Designing an antibody against an ArsR family regulator

The target is a DNA-binding transcriptional regulator of the ArsR family, from Microbacterium. The site spans helices and loops, combining glutamates, arginines and nonpolar side chains.

Target sequence: MMQASIIGHLRRHPAQTRAEIAEALEVPPLTVFNGLEKLLAANLIIADPPRDVAKRGQRVRYSVDDAAVTEMVMRLNQVLGEF

Starting antibody Fv: VH: EVQLVESGGGLIQPGGSLRLSCAASGLIISRKAMSWVRQAPGKGLEWVSVIYVDGSTYYADSVKGRFTISRDNSKNTLYLQMNSLRAEDTAVYYCARTQAINYSWGQGTLVTVSS VL: DIQMTQSPSSLSASVGDRVTITCQASQDIRDMLNWYQQKPGKAPKLLIYDFTALQTGVPSRFSGSGSGTDFTFTISSLQPEDIATYYCQQVYESPYTFGQGTRLEIK

Computed backbone of the complex, before any changes:
Amino acid sequence: MMQASIIGHLRRHPAQTRAEIAEALEVPPLTVFNGLEKLLAANLIIADPPRDVAKRGQRVRYSVDDAAVTEMVMRLNQVLGEF
Amino acid sequence: EVQLVESGGGLIQPGGSLRLSCAASGLIISRKAMSWVRQAPGKGLEWVSVIYVDGSTYYADSVKGRFTISRDNSKNTLYLQMNSLRAEDTAVYYCARTQAINYSWGQGTLVTVSS
Amino acid sequence: DIQMTQSPSSLSASVGDRVTITCQASQDIRDMLNWYQQKPGKAPKLLIYDFTALQTGVPSRFSGSGSGTDFTFTISSLQPEDIATYYCQQVYESPYTFGQGTRLEIK
Repeated sequence: MMQASIIGHLRRHPAQTRAEIAEALEVPPLTVFNGLEKLLAANLIIADPPRDVAKRGQRVRYSVDDAAVTEMVMRLNQVLGEF
Repeated sequence: EVQLVESGGGLIQPGGSLRLSCAASGLIISRKAMSWVRQAPGKGLEWVSVIYVDGSTYYADSVKGRFTISRDNSKNTLYLQMNSLRAEDTAVYYCARTQAINYSWGQGTLVTVSS
Repeated sequence: DIQMTQSPSSLSASVGDRVTITCQASQDIRDMLNWYQQKPGKAPKLLIYDFTALQTGVPSRFSGSGSGTDFTFTISSLQPEDIATYYCQQVYESPYTFGQGTRLEIK
């Protein structure tokens, strides 16, 4: 799953741009763009600067929201009874 | 240091077939997105094809169904199989690493399709 | 397919001039645009990616900008070694089309 690959990469290499992520994963640029959109919508990654205030052409860097990912995993484990 | 060396170009008649090779050093072909770009003599660049690490492939409309991009990981080599060649396929063919930050290009190999 | 319309097709300028080249995409390409320089007899060289980001080792006189689907490539002060043909390419969606190219000459 592309979203998991992006999270895994950003945990090893935080604060990367879309272009740097696409280069590292060696996948189509649009695939990375769509994956980042989904992760932002799920509040699992943070954009710096936030996309809505970034100037056109400004380098936006992405990092994992580790607390949000941890909370998601804990909720999944609670639903599945895996503790 | 990345080096990409194309070979296999030449003169071929319309309807013929040709396989281009791109031997790589300084990078591992199976771990990179790799592409073919061509340039007809005196003309502009035309993107031809790409293969991604997961093996997915994409082609320009002008070559779909006739050209196949592939790789042999044991030889660290990229290929372009060109079938049903036409005069408009005459071009210098470049192989390239296709990522936005690190782009490496070969020197090109000339394919001439002429009766 | 996304059409990239590049202009002018050729231009002549003097050393020290500001040179601009434009490229228009037929649809939104999410700023995924590259600029290349190709000198005679050589393979193309990437200068700019993501429409504004300068590739490592590229002189700062080269720059990119954009508004909507219109993109501009600028050489702030033309140097003799900048004789080349310049291409834009969208890398948003396959097929990853190039513009027609701009041949730049020095007067």

All structures and binding effects here are computed, with none measured by experiment. Numbering is sequential along each chain. Binder residues are labelled heavy or light, and the rest belong to the target.

At the start, the heavy chain surrounds target E23, E26, V27 and P28, while the light chain meets R18, P29, L30, F33, R56 and G57. Each candidate is made from the incumbent, the best design so far.

How does light A53->S stack up against the starting design?

Result: Far behind in predicted binding. The alanine in CDR-L2 only grazes target R59, yet with serine the antibody cannot be placed reliably. So slight a contact does not explain the loss. Alanine stays.

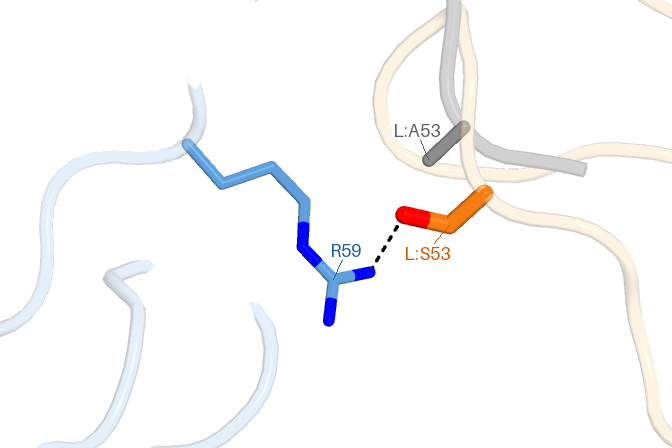
Light A53->S beside target R59, with the old side chain gray, the new one orange and the target blue. In every panel, a dashed line is a polar contact in that particular model; the description keeps to bonds found in a majority of the models.

How would you characterise the outcome of heavy N102->S?

Result: Improved predicted binding, and a new incumbent. The asparagine in CDR-H3 rests against target E23 and hydrogen-bonds to it. Serine keeps a hydrogen bond and also engages E23 through its backbone, perhaps because a shorter side chain lets the loop approach the carboxylate. Elsewhere, heavy A100 gains contact with A19, and light T52 hydrogen-bonds to R59.

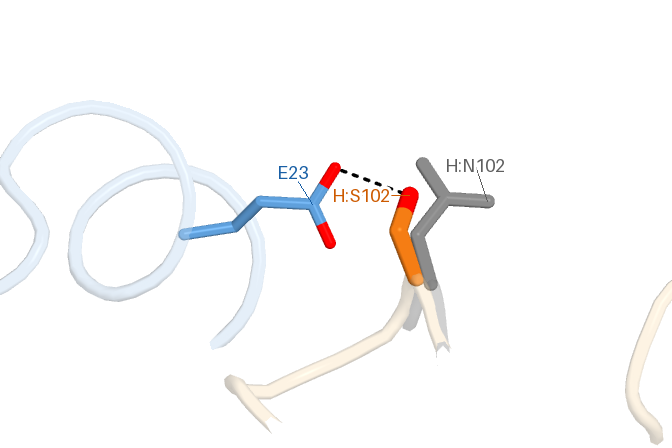
Heavy N102->S beside target E23.

A colleague thinks heavy Y52->L binds more poorly than the incumbent. Do you agree?

Result: Yes, it is predicted to bind far more poorly. The tyrosine in CDR-H2 lies against target V27 and P28, and leucine yields no dependable pose. Aromatic rings pair well with proline, so a branched side chain may be a poor substitute.

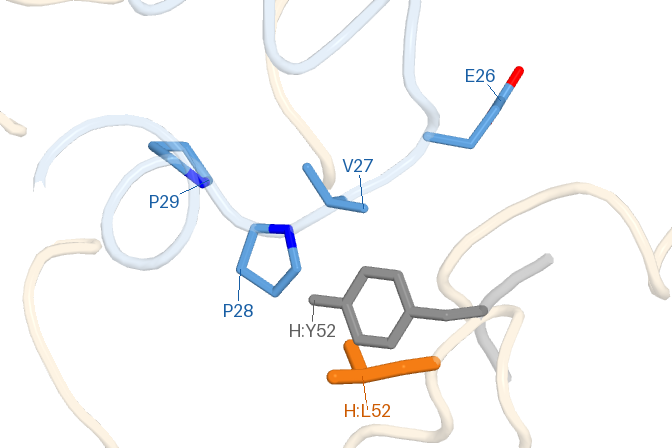
Heavy Y52->L with target E26, V27, P28 and P29.

What is the verdict on heavy Y52->L + light T52->D?

Result: Strongly detrimental in the prediction. The tyrosine against V27 and P28 and the threonine bonded to R59 are both replaced, and the binding mode becomes uncertain. Since the leucine alone does similar damage, we learn little about the aspartate.

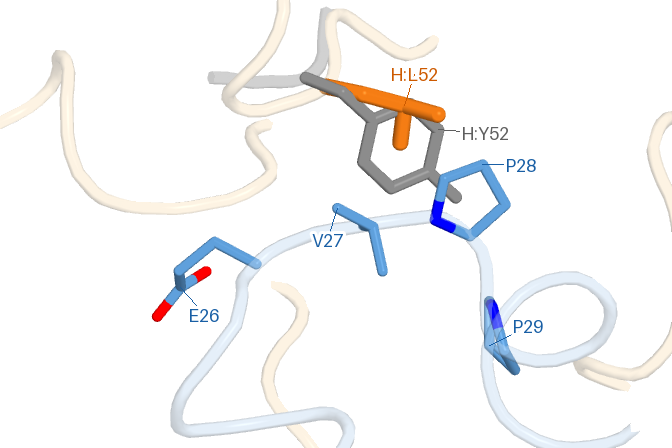
Heavy Y52->L, laid onto the earlier pose, with target E26 through P29.

Is heavy Y58->A + light F51->Y favourable or unfavourable?

Result: Very unfavourable for predicted binding. Heavy Y58 only brushes P28, while light F51 lies against R56 and G57. The candidate has no reliable pose, and we cannot separate removing one ring from adding a hydroxyl to the other.

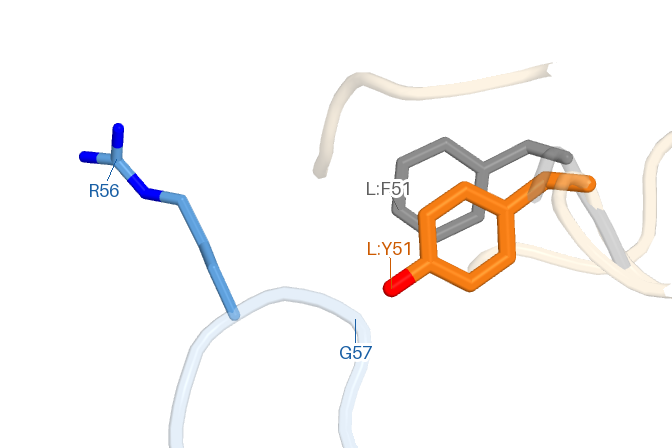
Light F51->Y beside target R56 and G57.

Where does heavy Y52->I + heavy R97->K stand against the incumbent?

Result: Far behind, as computed, with no trustworthy placement. The edits remove the ring over V27 and P28 and alter the residue that salt-bridges E26. Lysine keeps the charge but lacks arginine's broad, flat hydrogen-bonding group, so either edit could contribute.

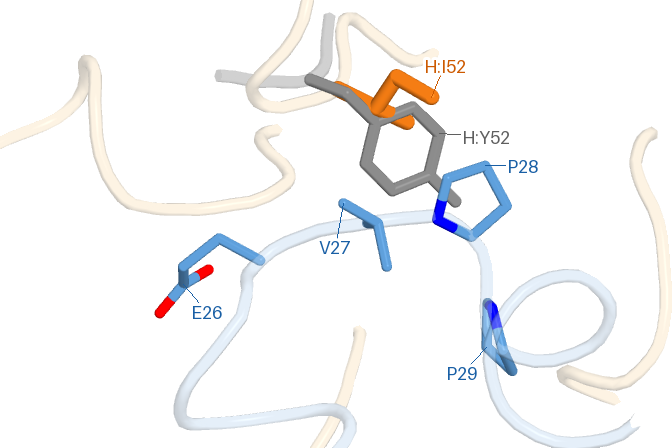
Heavy Y52->I, laid onto the earlier pose, with target E26 through P29.

What does heavy A33->I do to binding?

Result: It impairs predicted binding, so the incumbent stands. This CDR-H1 position keeps its backbone hydrogen bond to E26, and isoleucine adds packing against E26 and V27. However, heavy Y52 loses V27, heavy A100 loses E23, and light D31 loses its salt bridge to R56. In this setting, those losses seem to outweigh the gains, which include new contacts with A19 and E23.

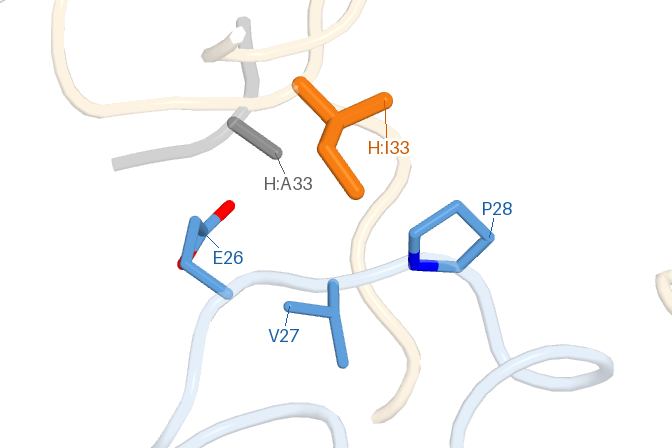
Heavy A33->I with target E26, V27 and P28.

Is it true that light F51->L + light Y96->G weakens binding?

Result: Yes, and the predicted loss is large. Light F51 covers R56 and G57, and light Y96 in CDR-L3 skims P28 and P29. Without the two rings no clear binding mode emerges, and neither edit can be singled out.

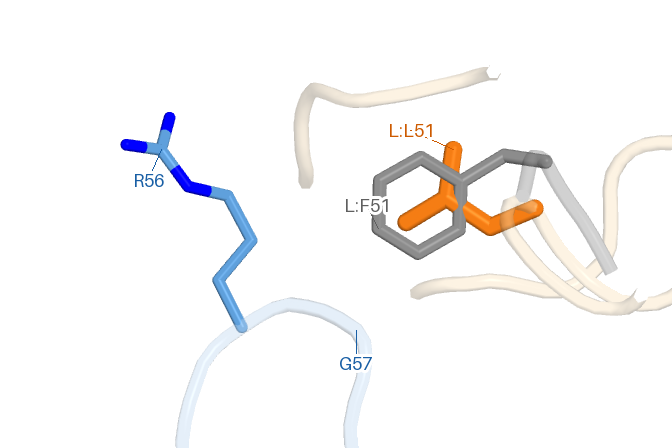
Light F51->L beside target R56 and G57.

Your verdict on heavy Y52->L + heavy V53->P?

Result: Highly detrimental to modelled binding. These neighbours cover target E26, V27 and P28, and their replacements leave the pose unresolved. Proline may constrain CDR-H2, but the leucine already suffices for a large loss.

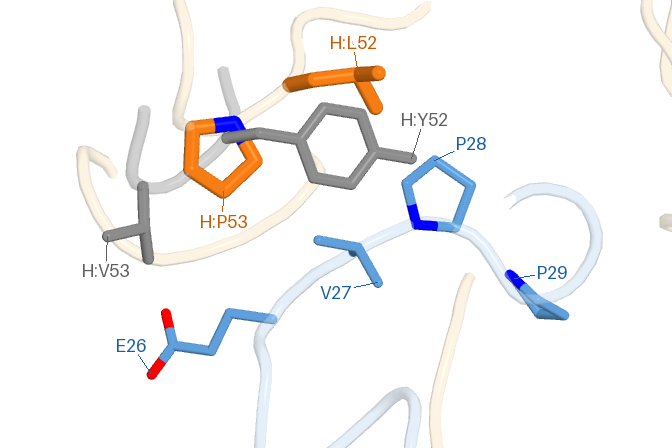
Heavy Y52->L + heavy V53->P with target E26 through P29.

Does heavy V53->N + light M32->W help or hinder binding?

Result: It is predicted to hinder it greatly. Asparagine keeps valine's contact with E26 and adds hydrogen bonds to the backbones of L25 and E26. Tryptophan keeps methionine's contacts with R18, P29 and F33 and reaches L30. Meanwhile, heavy A100 and light Y49 lose A19, and the contacts around E23 shift. The extra bulk, or the cost of burying a polar amide, may outweigh the additions.

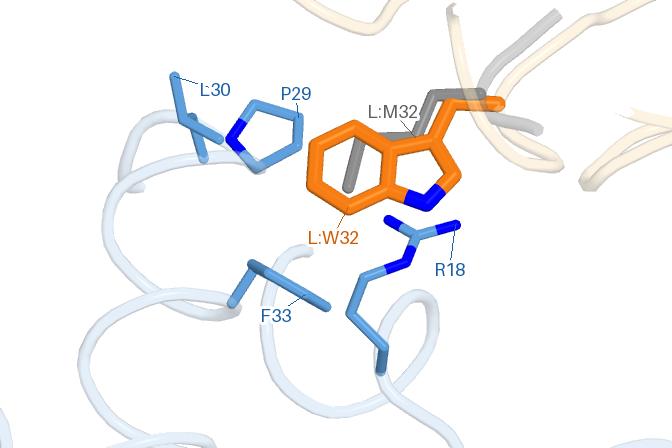
Light M32->W among target R18, P29, L30 and F33.

How does light D50->G compare with the incumbent?

Result: It falls far behind in the prediction. The aspartate in CDR-L2 forms salt bridges with R18 and R59, and glycine gives no credible pose. The likely cause is the missing negative charge between these arginines, although a looser backbone could also matter.

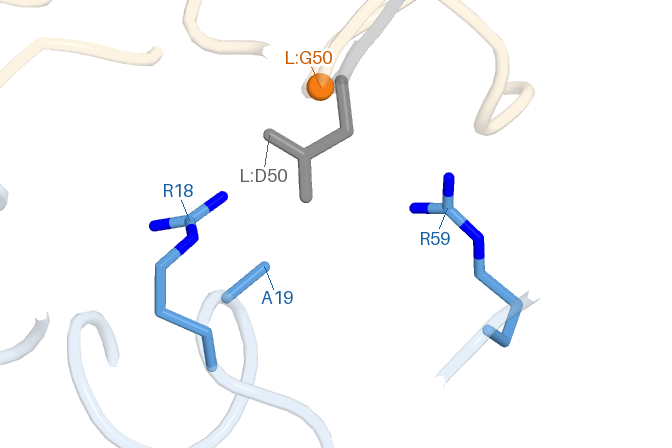
Light D50->G, laid onto the earlier pose, with target R18, A19 and R59.

How would you describe the effect of light R30->Y + light D31->Y?

Result: Severely impaired binding, as modelled. In CDR-L1, light Y30 retains arginine's contact with F33 and adds packing and a backbone hydrogen bond to R18. Light Y31 trades the aspartate's salt bridge to R56 for packing and a hydrogen bond at G57. Light M32 loses F33, and heavy A100 loses A19 and E23, suggesting that the rings fit at the expense of the wider interface.

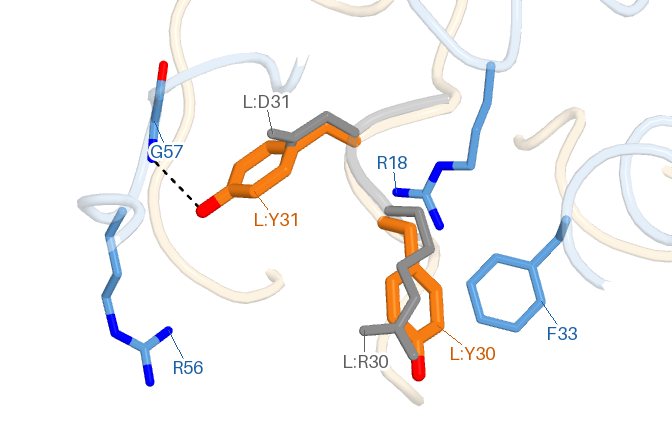
Light R30->Y + light D31->Y, with the old binder laid onto the new pose, near target R18, F33, R56 and G57.

Suppose a colleague expects heavy Y52->E + heavy Y58->D to bind more poorly. Would you side with them?

Result: The prediction does, by a wide margin. Glutamate merely grazes P28, where heavy Y52 covered V27 and P28, and aspartate loses the faint contact of heavy Y58. Heavy A33 and heavy V53 also release E26. Repulsion from E26 is plausible, but the missing ring is what every replacement of heavy Y52 shares.

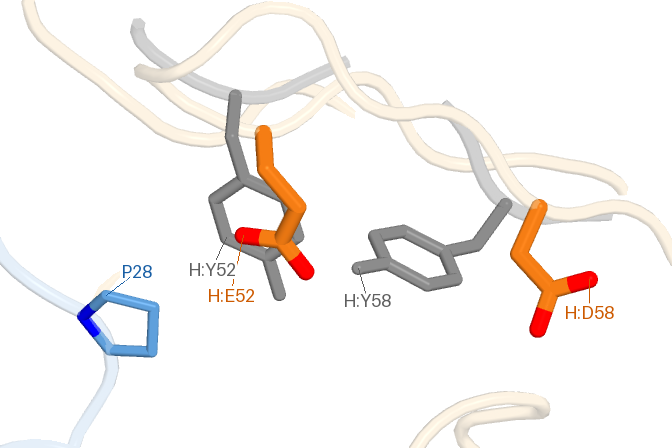
Heavy Y52->E + heavy Y58->D, with the old binder laid onto the new pose, near target P28.

What verdict would you give heavy Q99->G + light F51->S?

Result: Beneficial for predicted binding, and both edits enter the incumbent. Glutamine hydrogen-bonds to the backbones of A22 and V27, whereas glycine just brushes E23. Serine gives up the phenylalanine's contacts with R56 and G57, and light D31 and light G68 also release R56.

In exchange, heavy A100 gains a backbone hydrogen bond to E23, heavy I101 settles against E23, and light D31 forms a salt bridge with R18. Smaller residues may let the loops rearrange around these charges, though neither edit is tested alone.

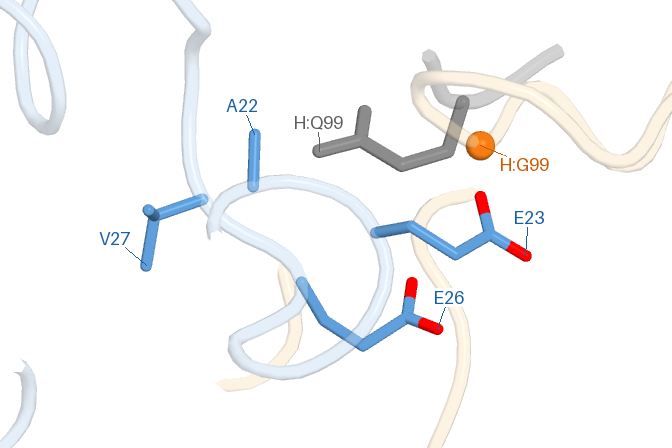
Heavy Q99->G with target A22, E23, E26 and V27.

Would you call heavy A33->I + light T52->D favourable or unfavourable?

Result: Favourable, as computed, and this candidate becomes the incumbent. Isoleucine again keeps the backbone bond to E26 and adds packing against E26 and V27. Light T52, by now only skimming G57 and R59, gives way to an aspartate that salt-bridges R59.

The isoleucine hurt when tried alone on an earlier incumbent. The new salt bridge may outweigh that cost, or glycine at heavy position 99 may now leave it room.

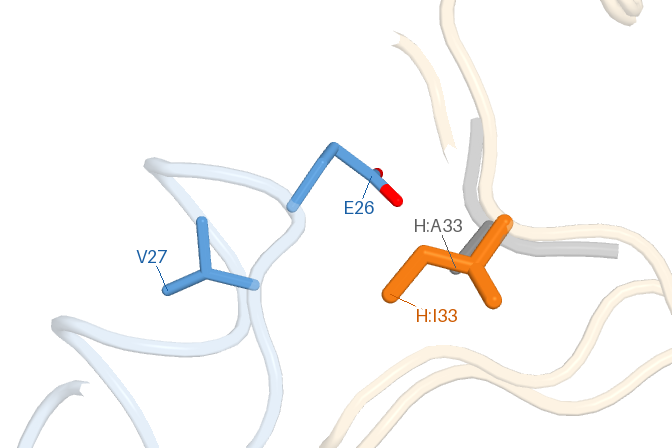
Heavy A33->I beside target E26 and V27.

How does heavy I101->P + light Y92->G measure up to the incumbent?

Result: Far behind in expected binding. Isoleucine spans A19, E20 and E23 and hydrogen-bonds to E23 through its backbone. Proline, which has no backbone NH, only rests against E23, and heavy A100 and heavy S102 lose their backbone bonds too. Glycine swaps tyrosine's packing against L30 for a backbone hydrogen bond. The disrupted grip on E23 is a likely cause, but the lost ring may contribute.

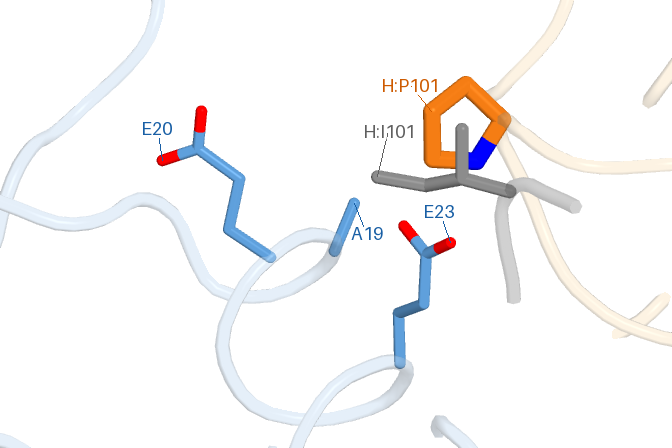
Heavy I101->P with target A19, E20 and E23.

What happens to binding with light D31->N + light Y92->F?

Result: It is impaired in the prediction. Asparagine reduces the salt bridge with R18 to a hydrogen bond, while phenylalanine keeps tyrosine's contact with L30. That points toward the lost charge, without excluding a role for the hydroxyl.

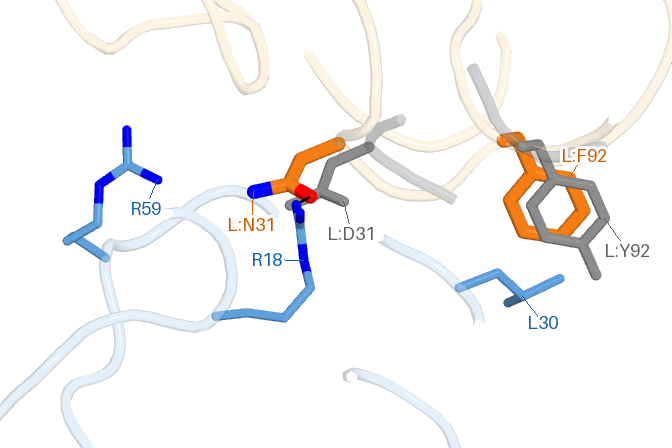
Light D31->N + light Y92->F with target R18, L30 and R59.

Does light D31->L + light Y96->G bind more poorly, as a colleague suspects?

Result: Yes, predicted binding is weaker. Leucine hardly reaches R18, the aspartate's salt-bridge partner, and glycine drops the tyrosine's glancing contact with P28. Both replacements of light D31 therefore suggest a preference for negative charge, though each comes with another edit.

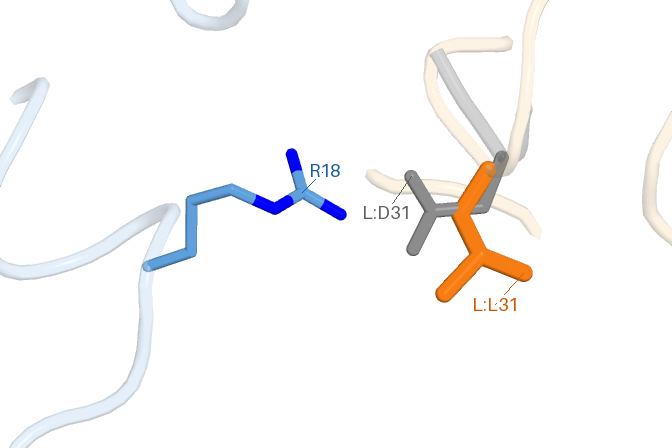
Light D31->L beside target R18.

The best design overall carries heavy A33->I + heavy Q99->G + heavy N102->S + light F51->S + light T52->D. It is predicted to bind far better than the start, with a confidently modelled interface.

Final sequence: VH: EVQLVESGGGLIQPGGSLRLSCAASGLIISRKIMSWVRQAPGKGLEWVSVIYVDGSTYYADSVKGRFTISRDNSKNTLYLQMNSLRAEDTAVYYCARTGAISYSWGQGTLVTVSS VL: DIQMTQSPSSLSASVGDRVTITCQASQDIRDMLNWYQQKPGKAPKLLIYDSDALQTGVPSRFSGSGSGTDFTFTISSLQPEDIATYYCQQVYESPYTFGQGTRLEIK

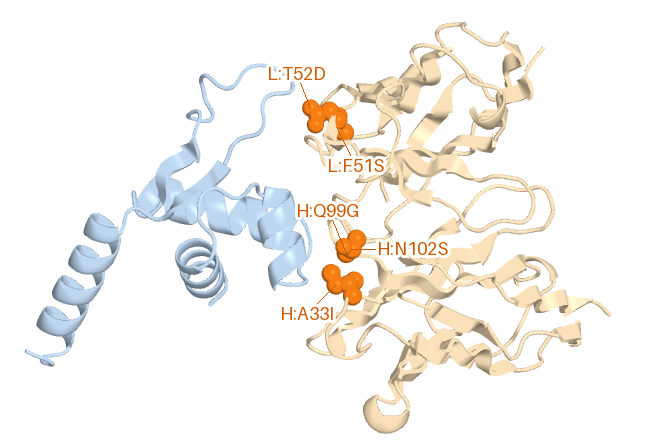
The final complex, with the target pale blue, the binder pale orange and side chains that differ from the start as orange spheres.

What, then, does this target want? The predictions favour acidic side chains facing its arginines: light D31 and light D50 at R18, and light D52 at R59. Its glutamates take basic partners, with heavy K32 at E26 and heavy R97 at E23 and E26. Target E23 also takes backbone hydrogen bonds from heavy positions 100 to 102, with a small polar serine at heavy 102. Glycine at heavy 99 and serine at light 51 are favoured as a pair.

On the nonpolar surface, the predictions favour an aromatic ring at heavy 52 against P28, with heavy I101 over A19, light M32 against P29 and F33, and light Y92 against L30. Heavy I33 is supported only alongside the other retained edits. They argue against replacing heavy Y52, removing the acids that face R18, putting proline in the stretch that grips E23, loading CDR-L1 with large rings, or placing serine at light 53. An added contact is worth judging by what the rest of the interface gives up for it.